The binder covers a largely helical patch on a metal-dependent hydrolase from Bacteroidota, where a tryptophan and a histidine lie among glutamates, asparagines and arginines.

Target: MDEQLEKAMYPIGRYKTPERYDPQMQDEWINEIEALPNWLDHVIENLDAAHLEVPYREGGWNTRQVIHHIADSHINAYVRHKLTLTEDNPTVKPYDEQRWALLPDVEIVPVNVSITMVHAMHRRWGVMLRNLEPEDWERTYYHPEDDALVPLWTSVDMYAWHGRHHMEQIRSLRERMGW

Starting binder, a 67-residue minibinder: MVDTSDMSKNEFEDAVLRIVVRHGMAEEIFELYDEVRRNSEDLEEVKERFIEVMEEFEEERGEELRF

Computed backbone of the complex, before any changes:
């Protein structure tokens, strides 16, 4: 793969699952999830409609699609985490994010609507995570595409990374374009 | 105290984010940062004033917030 393309797609590297659960990292995972809405506000400051239509890489989503994807993917994560806390090994439903990014609302709805959704949802998400008991973090959900049980702590770590990952795609685009 | 004089804008913002990830208080810290940016003429002024503001924030709370 072209080195520049790899860097554009994975500006903070690919996600790597930790080998083991470390409870001392929980505060940082939660802090990062709680920080994402404010960081998103910062990263997109002063981008206009033309900026939002530029792909973050050749053949990739534009910034508008990235922002709506953050809202869509994190709604799914939030629901999955509630199911994990309330059901025994619930099966989560995978979704086709590429096809979601082409739906009419992603095209038509202003990004500030999804930014508002991220703010509201991450507030509830942060409160939920901070009030978990230690044993809650070891609860699992079943992901059929991975054919694996996923611990809540792994999922939380991954979504803390996921928010940062997409923010860096946008910020890296701004840097390359001089915005 | 870390020497910020050679940091790019993105490197400085990474340092700000690292404080938030380590200590929390995202709303408070990003509000301080954004206010400093809006009232500063260039990156060097942002760095200097943000460090000052964070030192005051630390004193008010009695906490050390590491860059």
């Amino acid at each position: 793969m072209d080195e520049q393309l790899e860097k554009a797609m994975y500006p903070i590297g690919r996600y790597k699952t930790p080998e083991r659960y470390d409870p001392q990292m929980q505060d940082e995972w939660i802090n990062e999830i709680e920080a994402l809405p404010n960081w998103l506000d910062h990263v997109i400051e002063n981008l206009d409609a033309a900026h939002l239509e530029v792909p973050y890489r050749e053949g990739g989503w534009n910034t508008r699609q990235v922002i709506h994807h953050i809202a869509d993917s994190h709604i799914n994560a939030y629901v999955r985490h509630k199911l994990t806390l309330t059901e025994d090994n619930p099966t989560v439903k995978p979704y086709d994010e590429q096809r979601w990014a082409l739906l009419p609302d992603v095209e038509i709805v202003p990004v500030n609507v999804s930014i508002t959704m991220v703010h509201a949802m991450h507030r509830r998400w942060g409160v939920m995570l901070r009030n978990l008991e230690p044993e809650d973090w070891e609860r699992t959900y079943y992901h059929p595409e991975d054919d694996a049980l996923v611990p809540l702590w792994t999922s939380v770590d991954m979504y803390a990374w996921h928010g940062r990952h997409h923010m860096e795609q946008i910020r890296s685009l701004r840097e390359r374009m001089g915005w | 105290m870390v020497d910020t004089s050679d940091m790019s804008k993105n490197e400085f913002e990474d340092a700000v984010l690292r404080i938030v990830v380590r200590h929390g208080m995202a709303e408070e810290i990003f509000e301080l940062y954004d206010e400093v940016r809006r009232n500063s003429e260039d990156l060097e002024e942002v760095k200097e004033r943000f460090i000052e503001v964070m030192e005051e924030f630390e004193e008010e709370r009695g906490e050390e917030l590491r860059f």

All structures and binding outcomes here are computed estimates, and none has been measured.

The binder's first helix runs from the target's Arg171 and Glu175, across Trp39, to Glu28 and Glu32. Its second helix lies along the target's Ala35, Asn38, His42 and Glu45. This design is the first baseline, the best so far, on which each trial builds.

## Trial 1: Ala15, Leu17, Val20

With leucine in place of Ala15, tyrosine in place of Leu17 and threonine in place of Val20, the design is a poorer predicted binder. Tyr17 keeps leucine's contacts with the target's Trp39 and Arg164, reaches Met167 and hydrogen-bonds to Glu32. Position 20 still only grazes the target, and position 15 makes no lasting contact. Losses elsewhere may outweigh the gains: the binder's Asp14 gives up its salt bridge to the target's Arg171, and Tyr33 and Asp34 let go of the target's His42.

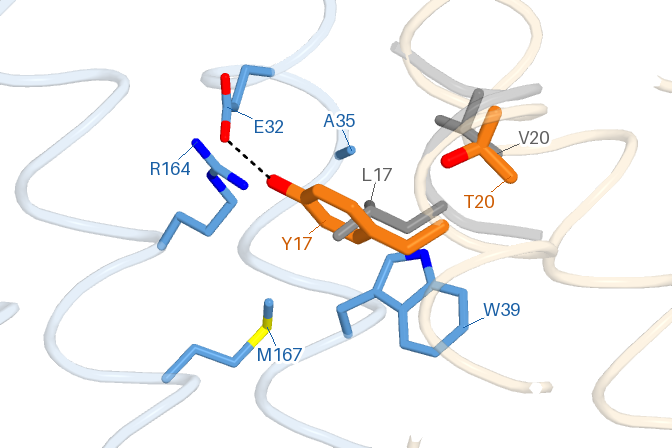
Tyr17 and Thr20 near the target's Glu32, Trp39 and Arg164, with old side chains gray, new ones orange and target residues blue. Dashes in these pictures mark polar contacts in a single prediction; the discussion ignores those that don't recur across predictions.

## Trial 2: Leu17, Val20, Arg38

Tyrosine in place of Leu17, threonine in place of Val20 and aspartate in place of the binder's Arg38 give a far poorer predicted binder. Tyr17 sits as before. Asp38 brings negative charge near the target's Glu45, where arginine had no lasting contact, and the binder's Glu13 loses its salt bridge to the target's Arg171.

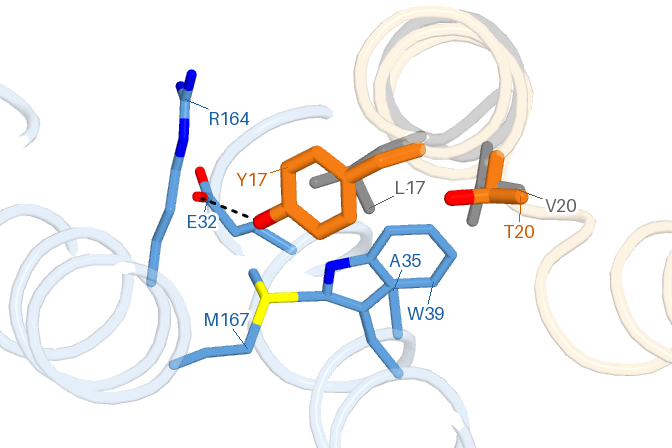
The swaps to Tyr17 and Thr20, with the target's Glu32, Ala35, Trp39 and Met167.

## Trial 3: Leu17, Val20

Tyrosine in place of Leu17 and threonine in place of Val20, alone, also make a much poorer predicted binder, so Asp38 is not needed for the drop. Despite tyrosine's added contacts, the binder's Asp34 and Arg37 lose their hydrogen bonds to the target's His42. Trial 1 differs only by Leu15 and suffers less, suggesting that leucine helps indirectly.

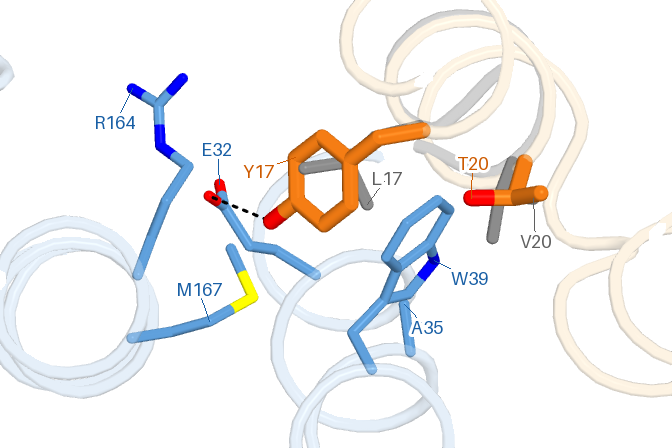
Tyr17 and Thr20 facing the target's Glu32, Trp39 and Arg164.

## Trial 4: His23, Glu27, Phe30

A far poorer predicted binder comes from leucine in place of His23, arginine in place of Glu27 and leucine in place of Phe30. The variant cannot be placed reliably on the target. His23 and Glu27 were peripheral, whereas Phe30 rested against the target's Asn38 and Trp39, making the lost ring a plausible but unproven cause.

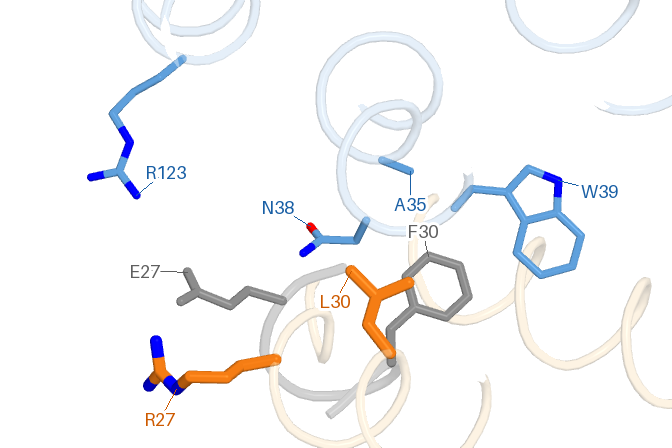
Leu30 and Arg27, overlaid on the earlier pose, near the target's Asn38, Trp39 and Arg123.

## Trial 5: Asn10, Val21

Aspartate in place of Asn10 and isoleucine in place of Val21 yield a poorer predicted binder. Isoleucine reproduces valine's contacts with the target's Glu28, Asn31 and Glu32. Aspartate keeps the backbone hydrogen bond to the target's Arg171 but trades a hydrogen bond to Glu175 for charge repulsion, the likelier problem.

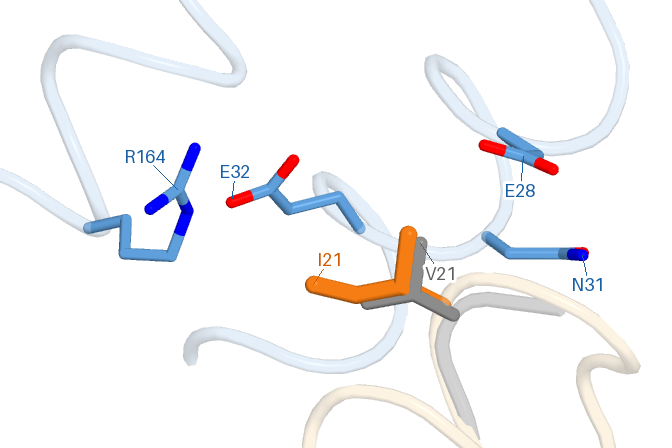
Ile21 in place of valine, beside the target's Glu28, Asn31 and Glu32.

## Trial 6: Leu17, Glu63

With tyrosine in place of Leu17 and lysine in place of Glu63, the design is a better predicted binder and becomes the baseline. Tyrosine's ring lies against the target's Trp39 and Arg164 while its hydroxyl can bond to Glu32, which leucine cannot do. Loop position 63 has no lasting contact either way, though lysine could help by making an acidic binder less negative. The swaps share the credit.

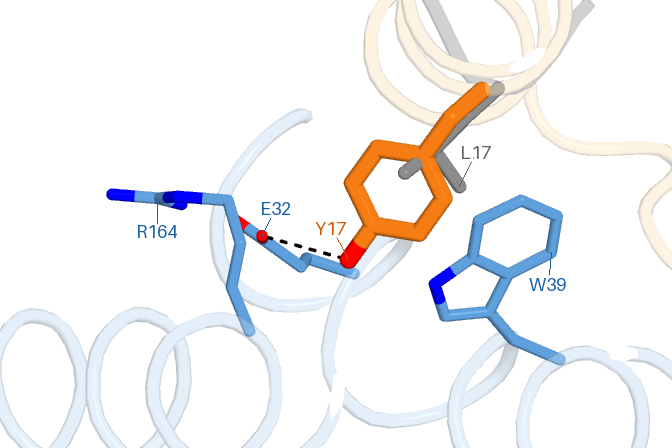
Tyr17 in place of leucine, among the target's Glu32, Trp39 and Arg164.

## Trial 7: Ala15, Arg61

Leucine in place of Ala15 and asparagine in place of Arg61 produce a better predicted binder, and both carry forward. Neither position, in the first and third helices respectively, engages the target before or after, so contacts do not explain the gain.

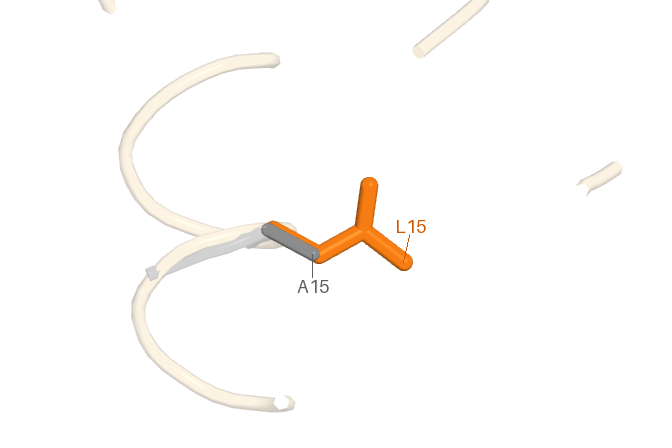
Leu15 in place of alanine, with no target residue close enough to draw.

## Trial 8: Ser8, Arg22

Proline in place of Ser8 and glutamate in place of Arg22 leave a much poorer predicted binder. The charge reversal removes a salt bridge to the target's Glu28. Loop position 8 stops brushing the target's Glu175, and the binder's nearby Asn10 loosens its hold on the target's Arg171. Either end of the helix could be responsible.

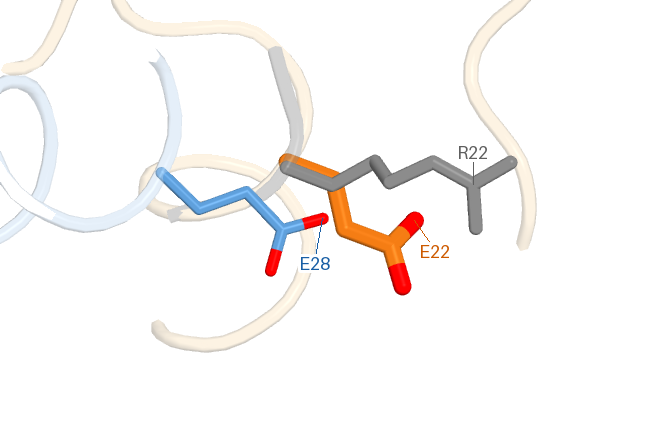
Glu22 in place of arginine, near the target's Glu28.

## Trial 9: Asn10, Val21

The design with glutamate in place of Asn10 and asparagine in place of Val21 is a far poorer predicted binder. No dependable pose emerges. Position 10 again turns acidic near the target's Glu175, and position 21 loses the nonpolar side chain that nestled against the target's Glu28 and Glu32.

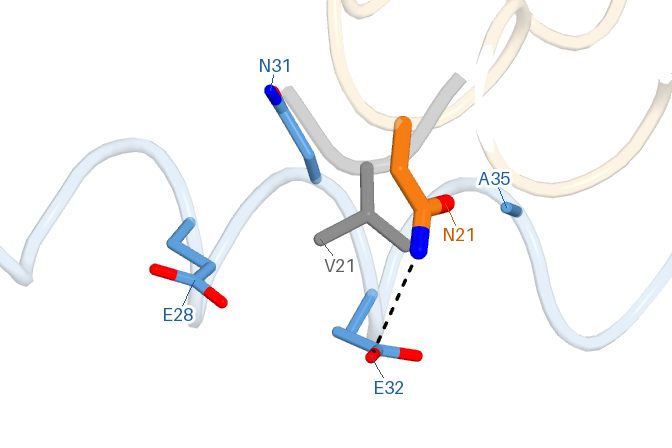
Asn21 in place of valine, with the target's Glu28, Asn31, Glu32 and Ala35.

## Trial 10: Tyr17, Glu27

Leucine in place of Tyr17 and aspartate in place of Glu27 make a far poorer predicted binder. Asp27 gains a hydrogen bond to the target's Asn38 and a salt bridge to Arg123, but Leu17 no longer reaches the target's Glu32. The new polar contacts apparently cannot offset what is lost.

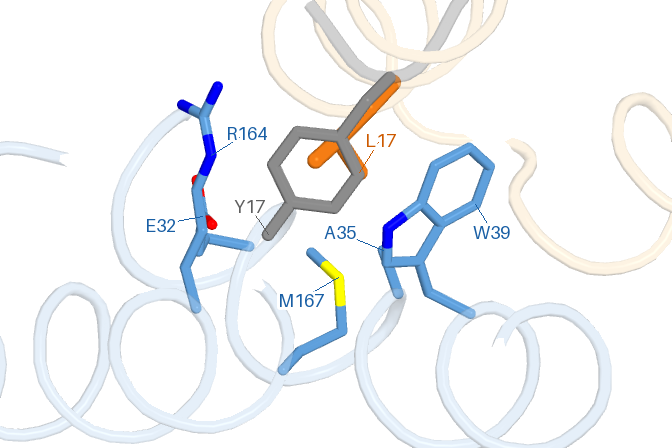
Leu17 in place of tyrosine, near the target's Glu32, Trp39 and Arg164.

## Trial 11: Leu15, Tyr17, Arg37

With alanine in place of Leu15, leucine in place of Tyr17 and lysine in place of Arg37, the result is again a much poorer predicted binder. Leu17 now touches only the target's Trp39. Lysine preserves the salt bridge to the target's Glu45 but not arginine's contact with His42. Position 15 remains outside the interface.

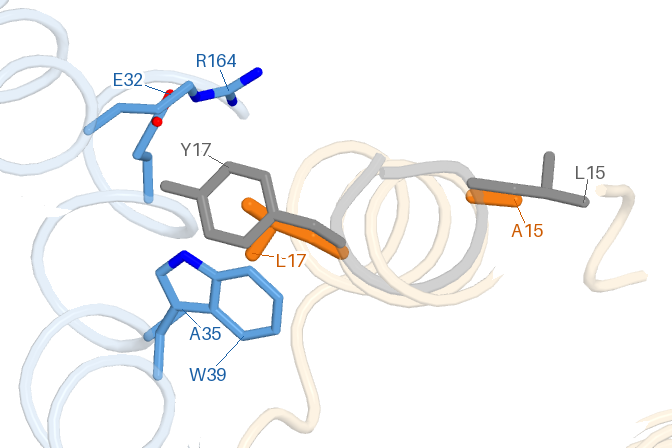
The swaps to Leu17 and Ala15, with the target's Glu32, Trp39 and Arg164.

## Trial 12: Glu13, Gly24, Ala26

Methionine in place of Glu13, arginine in place of Gly24 and valine in place of Ala26 give a far poorer predicted binder. Its position on the target is uncertain. Methionine cannot replace glutamate's hydrogen bond to the target's His42, arginine may strain the loop between the helices, and valine may crowd the target's Ala35. These possibilities cannot be separated.

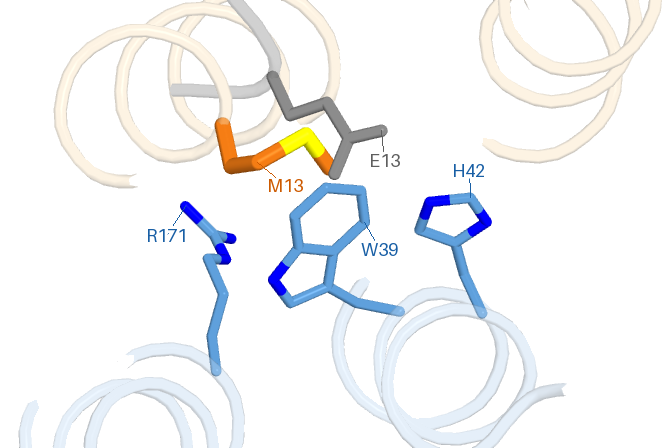
Met13 in place of glutamate, with the target's Trp39, His42 and Arg171.

## Trial 13: Asp14, Tyr17

A poorer predicted binder results from threonine in place of Asp14 and tryptophan in place of Tyr17. Tryptophan retains tyrosine's contacts, including the hydrogen bond to the target's Glu32, and adds Ala35. Threonine escapes repulsion from the target's Glu168 but reduces the Arg171 salt bridge to a hydrogen bond, which may be the greater cost.

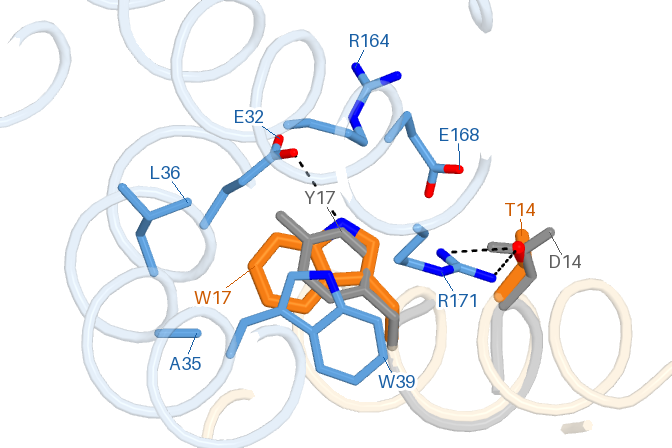
Trp17 and Thr14 beside the target's Glu32, Trp39, Glu168 and Arg171.

## Trial 14: Val20, Arg38, Glu58

Threonine in place of Val20, aspartate in place of the binder's Arg38 and methionine in place of Glu58 make a better predicted binder, the new baseline. Where valine only skimmed the surface, Thr20 hydrogen-bonds to the target's Trp39. The binder's Val16 also meets that ring, and Tyr17 reaches the target's Met167. Positions 38 and 58 make no lasting contact. Thr20 lacked this bond in the first three trials, so any benefit seems to depend on context.

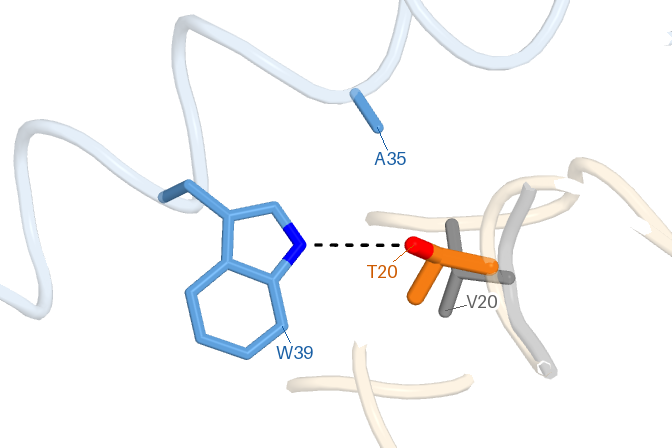
Thr20 in place of valine, next to the target's Ala35 and Trp39.

## Trial 15: Tyr17, Arg37

With valine in place of Tyr17 and histidine in place of Arg37, the design is a poorer predicted binder. Valine still touches the target's Trp39 and Arg164 but misses Glu32 and Met167. Histidine, shorter than arginine and mostly neutral, forfeits the salt bridge to the target's Glu45. The binder's Thr20 also loses its hydrogen bond.

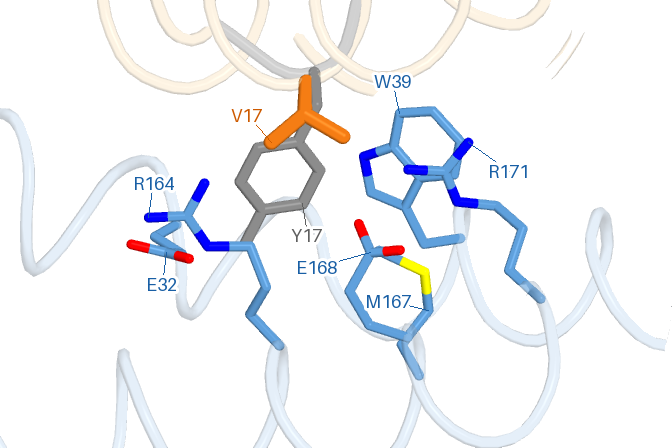
Val17 in place of tyrosine, with the target's Glu32, Trp39, Arg164 and Met167.

## What the target wants

The best design is that of trial 14, a far better predicted binder than the start, with a confidently modelled interface. It carries the swaps to Leu15, Tyr17, Thr20, Asp38, Met58, Asn61 and Lys63.

Final binder: MVDTSDMSKNEFEDLVYRITVRHGMAEEIFELYDEVRDNSEDLEEVKERFIEVMEEFMEENGKELRF

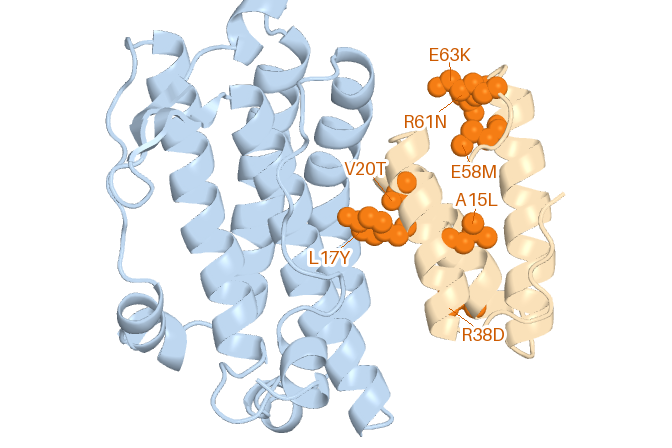
The final complex, with the target pale blue, the binder pale orange and side chains that differ from the start as orange spheres.

Because swaps came in groups, preferences at single positions are inferences. The predictions favor surrounding the target's Trp39 with the binder's Val16, Tyr17, Thr20 and Phe30. Position 17 suits an aromatic side chain that also hydrogen-bonds to the target's Glu32, though tyrosine does not guarantee a gain. Small nonpolar side chains fit at binder positions 21 and 26.

Around this center, the predictions favor matched polar partners: neutral Asn10 at the target's Arg171 and Glu175, acidic Glu13 and Asp14 at the target's His42 and Arg171, and Arg22 and Arg37 at the target's Glu28 and Glu45. They argue against acids at binder positions 10 and 22, smaller aliphatic side chains at 17 and 30, and giving up these salt bridges for extra contacts elsewhere.